The target is the flagellar biosynthesis protein FlgN from Piscirickettsiaceae.

Target sequence: MIPAVNPKDISHQLDLLLENLTLFETILDQEAIHLHKVDPDSLLALLEKKESVSEEVSNQFQKLSNSLSPNANEPLSLKELLLMESVQSLPKPIIQQLEDANMLATNCYQKNTANGVAVHALSNMNESVLGLLKGQSKSNQTYSASGKATLGKSTTQPLGKA

Starting nanobody, numbered sequentially along the chain: EVQLVESGGGLVQPGGSLRLSCAASGFIVRYFVLAWFRQAPGKEREGVSGIGVRNGDTYYADSVKGRFTISSDNAKNTVYLQMNSLRPEDTAVYYCARLLITRLTSDFGKALAYWGKGTLVTVSS

A model of the two together, with the target as the first chain:
Amino acid sequence: MIPAVNPKDISHQLDLLLENLTLFETILDQEAIHLHKVDPDSLLALLEKKESVSEEVSNQFQKLSNSLSPNANEPLSLKELLLMESVQSLPKPIIQQLEDANMLATNCYQKNTANGVAVHALSNMNESVLGLLKGQSKSNQTYSASGKATLGKSTTQPLGKA
Amino acid sequence: EVQLVESGGGLVQPGGSLRLSCAASGFIVRYFVLAWFRQAPGKEREGVSGIGVRNGDTYYADSVKGRFTISSDNAKNTVYLQMNSLRPEDTAVYYCARLLITRLTSDFGKALAYWGKGTLVTVSS
Repeated sequence: MIPAVNPKDISHQLDLLLENLTLFETILDQEAIHLHKVDPDSLLALLEKKESVSEEVSNQFQKLSNSLSPNANEPLSLKELLLMESVQSLPKPIIQQLEDANMLATNCYQKNTANGVAVHALSNMNESVLGLLKGQSKSNQTYSASGKATLGKSTTQPLGKA
Repeated sequence: EVQLVESGGGLVQPGGSLRLSCAASGFIVRYFVLAWFRQAPGKEREGVSGIGVRNGDTYYADSVKGRFTISSDNAKNTVYLQMNSLRPEDTAVYYCARLLITRLTSDFGKALAYWGKGTLVTVSS
């Protein structure tokens, strides 16, 4: 189905998305600074806000993708949406909002990935100290999200226990 | 990569004017909060002026209000500080900053920021 799209509604959705992408990028920048300084209290203070804003961005993006590509089986990415002829027929200010959102989202993905690698590296370096403090519980509740991105960089042999 | 490049500093006589420019890359100025800070020799860095481009908010320190004007040019991804009626006490290195806040407040001087390298302004006869 290709219903008529209200440009004012799309522009409003994009304004909300851009606002939360900007907030998310700002949170990620703050996180990076606190990771660099190894400031765990500040990192903990950001965690709830980071998760809340990330969820809101996801919801707003899904709504936008459904509005612009209602017949798609899965939500199209912002880059894929920009390639659609129907989207390219929208007023130039809306196309600019989409391009800006794509740039902000790309920055957020890159920064979130980089921060996740930093969290993983810090956790590995401090694992023996954390084990002492945790009383040997062996729970991995702190850093699972980014470990997948770095596993493929081992060259010859994974570091095992000696 | 976030980069901020200041330009337009120099030597000027009291009562003169200068316009500082901050060319930004790695982010879209329109969506963020930018500010000018200055640091005189032996002094702490202080906030001079800030701009939240998206909502049009501006702030000026009392010592510069009425003499300095902050503005932006979104097409050039650049923020400006027009400095008029310059005084010897305005002598400082001026830094452009992208503040890690989403709305401009009077406490902007305490915010974490990405910093430019600075441009020297000297006001002397």

Every structure and every change in binding described here comes from computation, not measurement.

## Candidate 1

We begin with Ile28→Val / Arg98→Ser / Tyr114→Asn in the nanobody. Predicted binding is greatly reduced relative to the starting design, which remains our parent, the best design so far.

In the parent, Ile28 of CDR1 rests against the target's Asp100 and Met103. In CDR3, Arg98 forms a salt bridge with the target's Asp29, which Tyr114 also touches and hydrogen-bonds. All three new side chains are shorter and may fall short of these partners, but the candidate has no reliable pose to check.

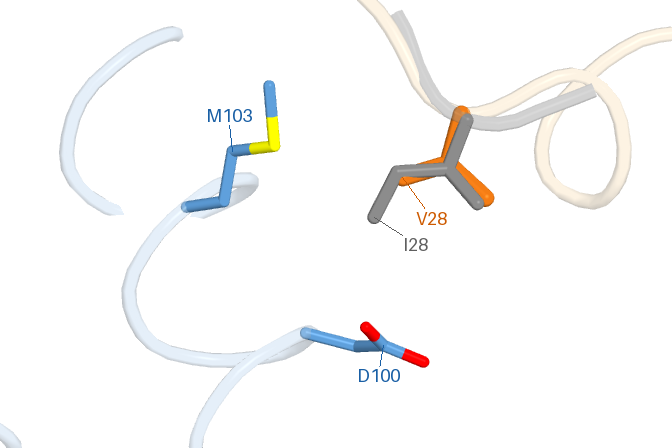
Ile28→Val near the target's Asp100 and Met103, overlaid on the parent's pose, with the old side chain gray, the new one orange and target residues blue. Here and below, any dashes link polar atoms that lie close in one sampled model; the discussion ignores those that don't recur across predictions.

## Candidate 2

Tyr31→Ile / Arg54→His / Arg98→Gly also ranks far lower, and cannot be placed with confidence.

The parent's Tyr31, in CDR1, lies against the target's Leu18, Thr22 and Leu104 and hydrogen-bonds to Asp100. Arg54, in CDR2, holds the target's Asp15 through a salt bridge and a backbone hydrogen bond. Isoleucine has no hydroxyl, histidine is mostly uncharged and glycine has no side chain, so several polar anchors are probably lost together.

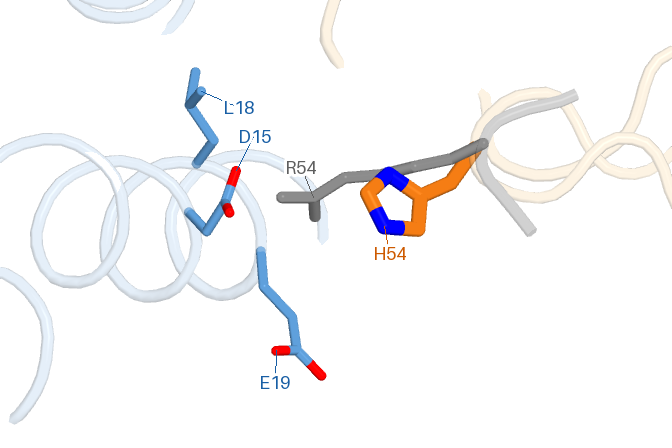
Arg54→His overlaid on the parent's pose, beside the target's Asp15, Leu18 and Glu19.

## Candidate 3

Next is Leu112→Ile / Tyr114→Arg, both in CDR3. The pair is predicted to impair binding severely.

Leu112 normally meets the target's Ile33, and isoleucine keeps the hydrophobicity while moving the branch point. Arginine might seem a natural partner for the target's Asp29, but the binder's Arg98 is already there. Without a dependable pose, we cannot separate shape from charge.

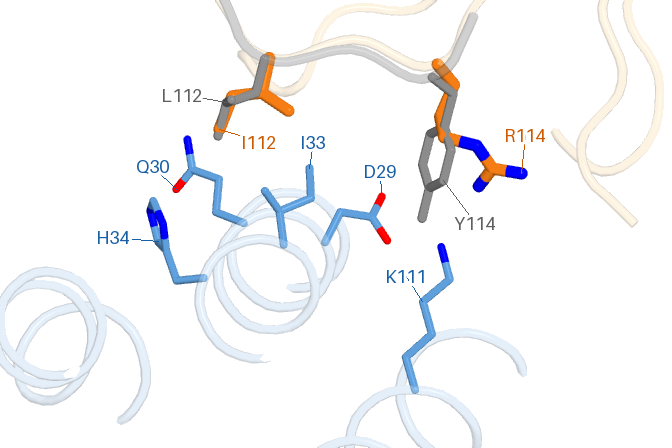
Leu112→Ile / Tyr114→Arg with the target's Asp29, Gln30 and Ile33.

## Candidate 4

Ile28→His / Leu100→Tyr is predicted to be strongly deleterious, and no convincing complex emerges.

The binder's Leu100, in CDR3, fits against the target's Asp29, Gln30 and Ile33, with its backbone hydrogen-bonded to Gln30. Tyrosine may be too bulky there, or a polar histidine may suit the target's Met103 poorly.

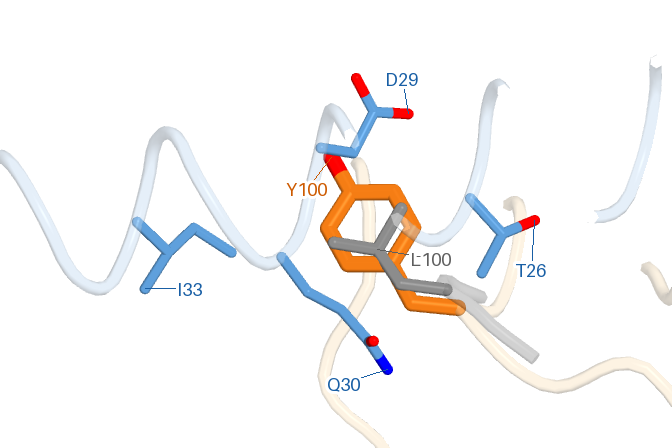
Leu100→Tyr beside the target's Thr26, Asp29, Gln30 and Ile33.

## Candidate 5

With Tyr31→Gln alone, predicted binding is reduced.

Glutamine keeps the hydrogen bond to the target's Asp100 but gives up the ring's packing, including that on Leu18, Thr22 and Leu104. The nanobody shifts: its Arg30 reaches the target's Gln96, and its Leu100 leaves Ile33. The hydrogen bond alone, it seems, cannot do the job of the whole tyrosine.

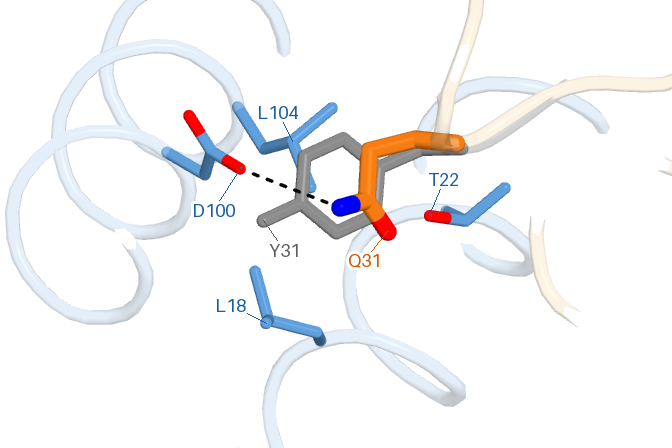
Tyr31→Gln with the target's Leu18, Thr22, Asp100 and Leu104, the old binder overlaid on the new pose.

## Candidate 6

Now take Phe32→His / Thr102→Met. Predicted binding is improved, and this becomes the parent.

In CDR1, Phe32 lay against the target's Thr22, Glu25 and Leu104, whereas histidine hydrogen-bonds to Glu25, giving the carboxylate a polar partner. In CDR3, Thr102 touched the target's Leu23 and Thr26, whereas methionine covers Thr22 and Leu23. Its longer nonpolar chain plausibly suits that surface, although we cannot divide the credit between the two replacements.

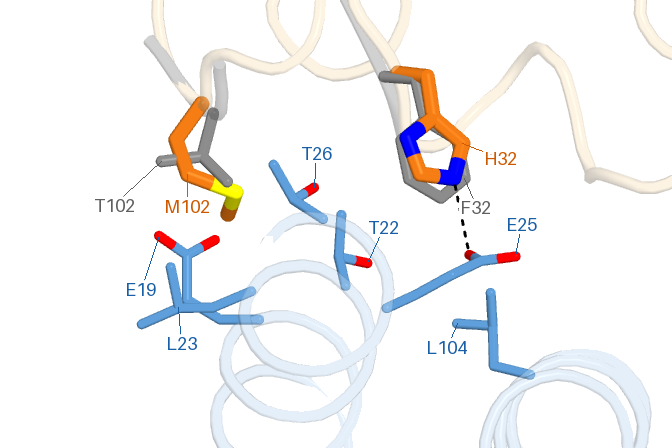
Phe32→His / Thr102→Met with the target's Thr22, Leu23, Glu25, Thr26 and Leu104.

## Candidate 7

Leu100→Met / Tyr114→His ranks far below the new parent.

Methionine keeps the same contacts with the target's Asp29, Gln30 and Ile33. Histidine still touches Asp29, though the hydrogen bond is gone. Such modest differences do not explain so large a drop.

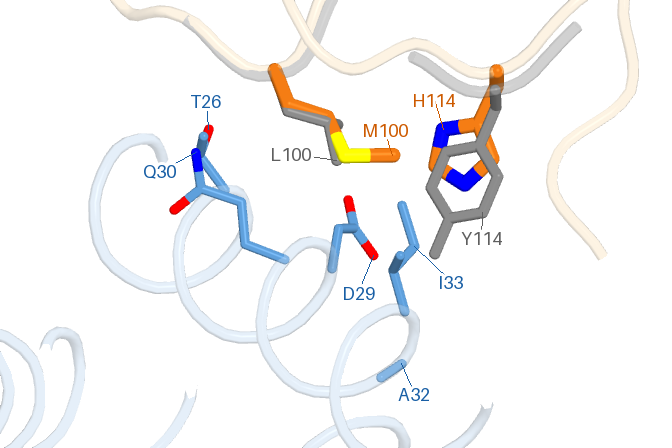
Leu100→Met / Tyr114→His near the target's Asp29, Gln30 and Ile33.

## Candidate 8

Thr105→Pro, in CDR3, is predicted to impair binding, so we keep threonine.

Neither residue makes lasting contact with the target, and the contacts therefore offer no explanation. Proline restricts the backbone and might alter how the loop presents its other residues.

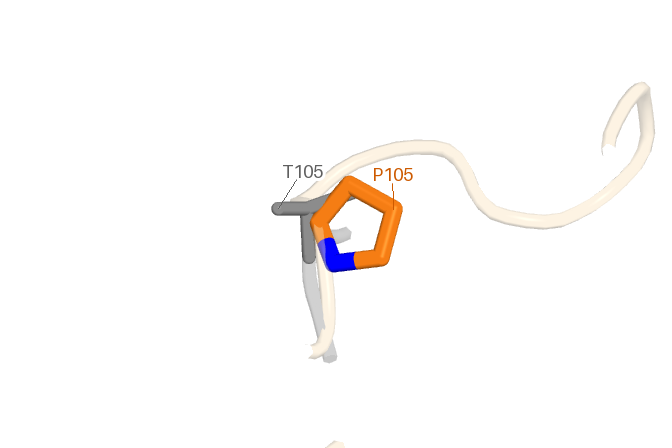
Thr105→Pro, with no target residue near enough to be drawn.

## Candidate 9

Here the only replacement is Arg98→Tyr, and predicted binding is sharply reduced.

Arginine pairs with the target's Asp29 but also sits near the like-charged Lys111. Tyrosine would remove both the attraction and the repulsion. No trustworthy pose results, which suggests that this particular parent depends on the arginine.

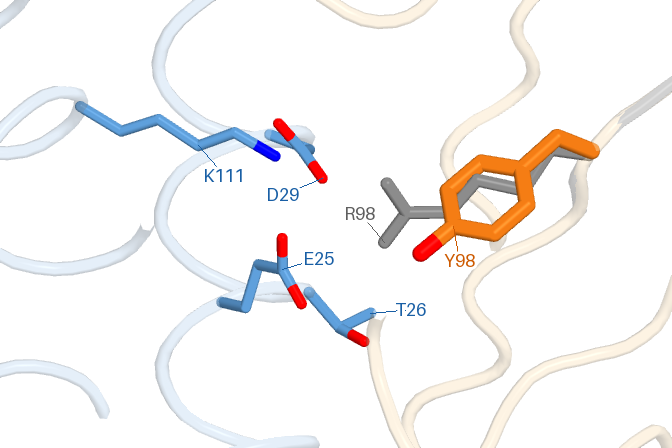
Arg98→Tyr overlaid on the parent's pose, near the target's Glu25, Thr26, Asp29 and Lys111.

## Candidate 10

Phe27→Asn, in CDR1, is predicted to be highly deleterious, leaving the pose uncertain.

Phe27 only grazes the target's Glu25 and Asn107, so lost contact is an unlikely explanation. An aromatic residue here often supports the fold of CDR1, which a small polar one may fail to do.

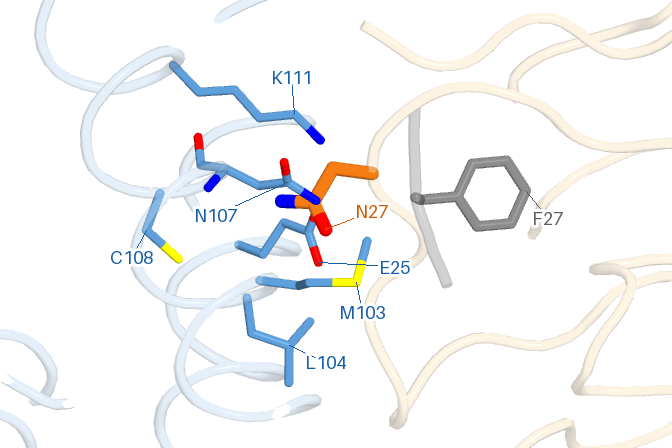
Phe27→Asn overlaid on the parent's pose, near the target's Glu25, Asn107 and Lys111.

## Candidate 11

With Tyr114→Lys, predicted binding is essentially unchanged, and the parent stays.

Lysine lies against the target's Asp29 without the tyrosine's hydrogen bond, and forms no salt bridge. Apparently that hydrogen bond is dispensable, at least when a long side chain preserves the packing.

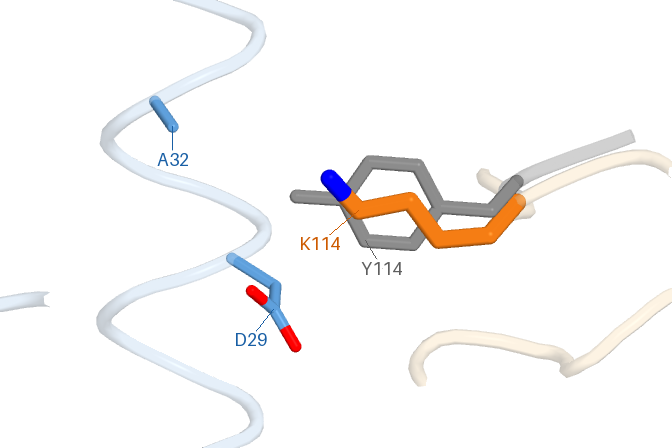
Tyr114→Lys beside the target's Asp29 and Ala32.

## Candidate 12

Ile28→Tyr / Leu112→Phe ranks much lower, with no well-defined complex.

In this parent, Ile28 contacts the target's Asp100, Met103 and Leu104, while Leu112 contacts Gln30 and Ile33. Each aliphatic side chain becomes a larger, rigid ring, and either could crowd the helical surface it faces.

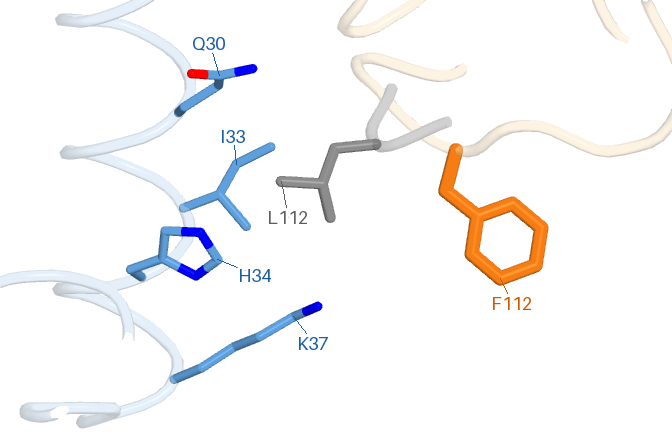
Leu112→Phe overlaid on the parent's pose, near the target's Gln30, Ile33 and His34.

## Candidate 13

Gly26→Ser, in CDR1, is predicted to impair binding greatly, and the nanobody finds no reliable placement.

Gly26 just brushes the target's Glu25, Asn107 and Lys111. Glycine allows backbone angles that other residues disfavor, so serine may distort the loop or simply lack room.

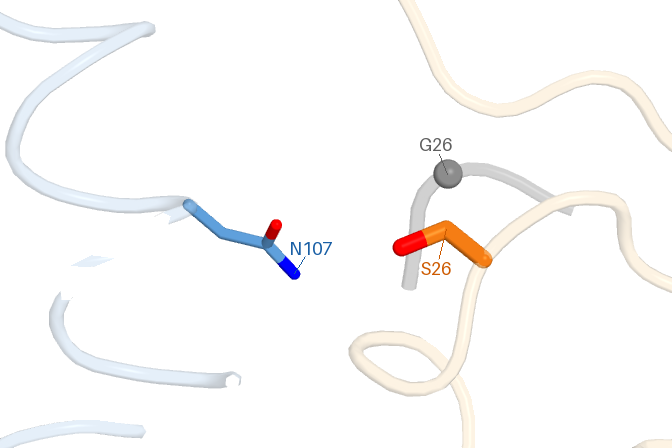
Gly26→Ser overlaid on the parent's pose, beside the target's Asn107.

## Candidate 14

For His32→Phe / Tyr114→Val, predicted binding is heavily reduced.

The restored phenylalanine touches the target's Thr22 but cannot hydrogen-bond to Glu25. Valine loses steady contact with Asp29, and the binder's Leu112 comes off Ile33. The result fits a preference for histidine at 32 and a longer side chain at 114, without isolating either.

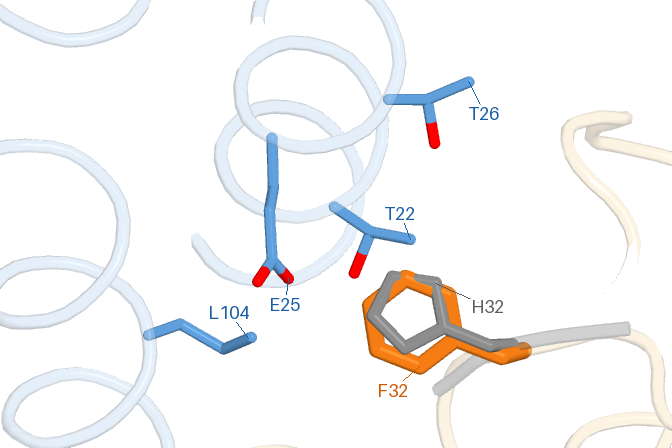
His32→Phe with the target's Thr22, Glu25, Thr26 and Leu104.

## Candidate 15

Ile28→Leu is predicted to be beneficial, and we carry it forward.

Leucine keeps the contacts with the target's Met103 and Leu104 and drops the one with Asp100. Moving the branch point may match the nonpolar side chain better to nonpolar neighbors. Across the interface, the binder's Tyr114 gains packing on Ile33 and loses its hydrogen bond to Asp29, so the benefit need not be purely local.

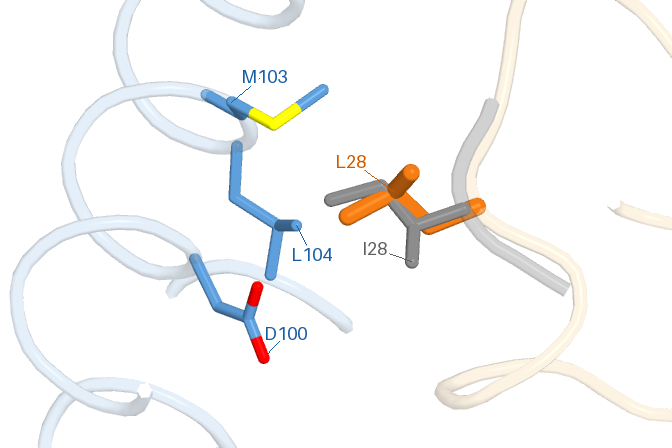
Ile28→Leu beside the target's Asp100, Met103 and Leu104.

## Candidate 16

Val53→Gly / Asp57→Asn / Arg98→Tyr is predicted to improve binding, and all three replacements pass into the parent.

Positions 53 and 57, in CDR2, have no persistent target contact before or after. Tyr98 exchanges the salt bridge for a hydrogen bond and packing on the target's Asp29, and no longer brings a positive charge near Lys111. The binder's His32 also gains packing on Glu25.

Recall that Arg98→Tyr alone ranked far lower in candidate 9. Its effect evidently depends on context, perhaps on Leu28, the CDR2 replacements, or both.

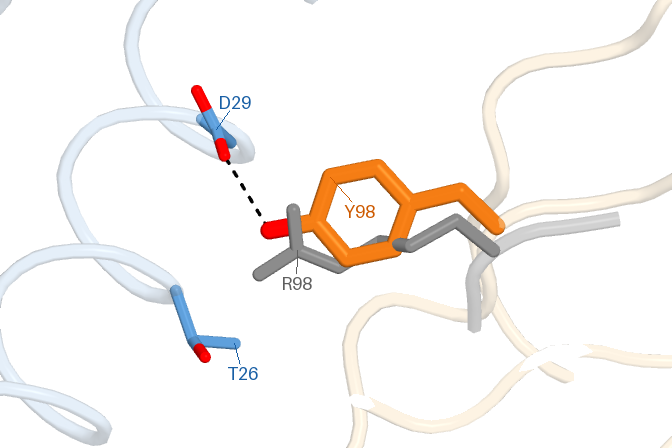
Arg98→Tyr with the target's Thr26 and Asp29.

## Candidate 17

Phe27→Leu / Tyr31→Glu / Arg54→Lys ranks far lower and yields no credible pose.

Glutamate removes the ring that covers the target's Leu18 and Leu104, and would put a negative charge near Asp100. Lysine keeps its charge but may not reproduce arginine's hold on both the side chain and backbone of the target's Asp15. Losing the Phe27 ring could also contribute.

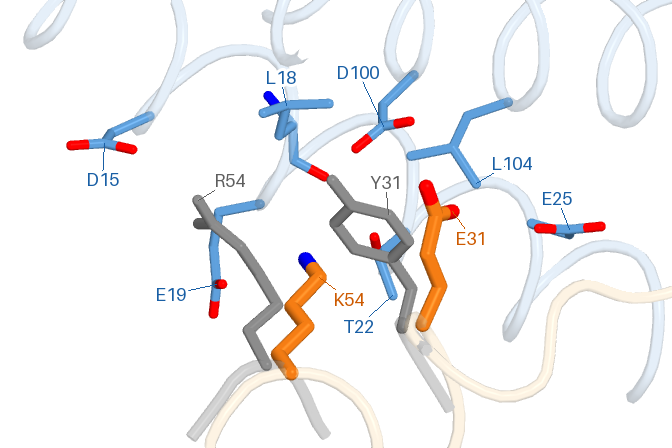
Tyr31→Glu / Arg54→Lys overlaid on the parent's pose, with the target's Asp15, Leu18, Asp100 and Leu104.

## Candidate 18

Tyr31→Lys is predicted to be severely deleterious.

Lysine could in principle pair with the target's Asp100, yet no stable placement is found. As with glutamine, the likely problem is the missing ring against Leu18 and Leu104.

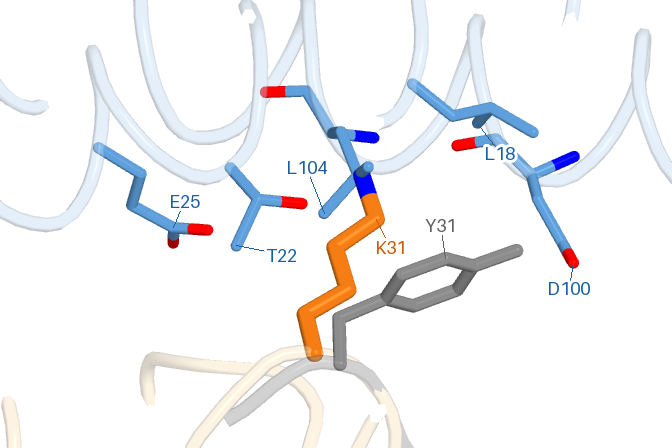
Tyr31→Lys overlaid on the parent's pose, near the target's Leu18, Thr22, Asp100 and Leu104.

## What the predictions favor

The best design is candidate 16, which carries Ile28→Leu / Phe32→His / Val53→Gly / Asp57→Asn / Arg98→Tyr / Thr102→Met. Its interface is modelled with confidence, and its predicted binding is greatly improved over the start.

Final sequence: EVQLVESGGGLVQPGGSLRLSCAASGFLVRYHVLAWFRQAPGKEREGVSGIGGRNGNTYYADSVKGRFTISSDNAKNTVYLQMNSLRPEDTAVYYCAYLLIMRLTSDFGKALAYWGKGTLVTVSS

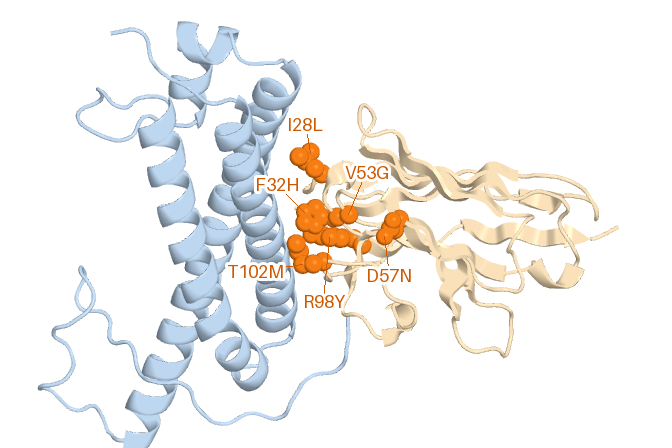
The whole final complex, with the target pale blue, the binder pale orange and the side chains that differ from the start as orange spheres.

The predictions favor a binder that covers the nonpolar patches on FlgN's helices and gives the neighboring acidic residues polar partners. In CDR1, that means leucine at 28 against the target's Met103 and Leu104, tyrosine at 31 covering Leu18 and Leu104 while bonding to Asp100, and histidine at 32 bonding to Glu25. The binder's Arg30 adds a salt bridge to Asp100, and in CDR2, Arg54 holds the target's Asp15.

In CDR3, the favored design uses aliphatic side chains: Met102 on the target's Thr22 and Leu23, Leu100 on Asp29 and Gln30, and Leu112 on Gln30 and Ile33. Its Tyr98 and Tyr114 both pack on and hydrogen-bond to Asp29, the latter through that residue's backbone. Position 114 tolerated lysine in an earlier parent, while tyrosine at 98 is favored only in the company of other replacements.

The predictions argue against trading the Tyr31 ring for a flexible polar or charged side chain. They also caution against larger rings at 28, 100 and 112, though these were tried only in combinations. Finally, they favor keeping Gly26, whose backbone bonds to the target's Lys111 in the final model, keeping Phe27, and avoiding proline at 105: a residue with little direct contact can still matter, probably by shaping its loop.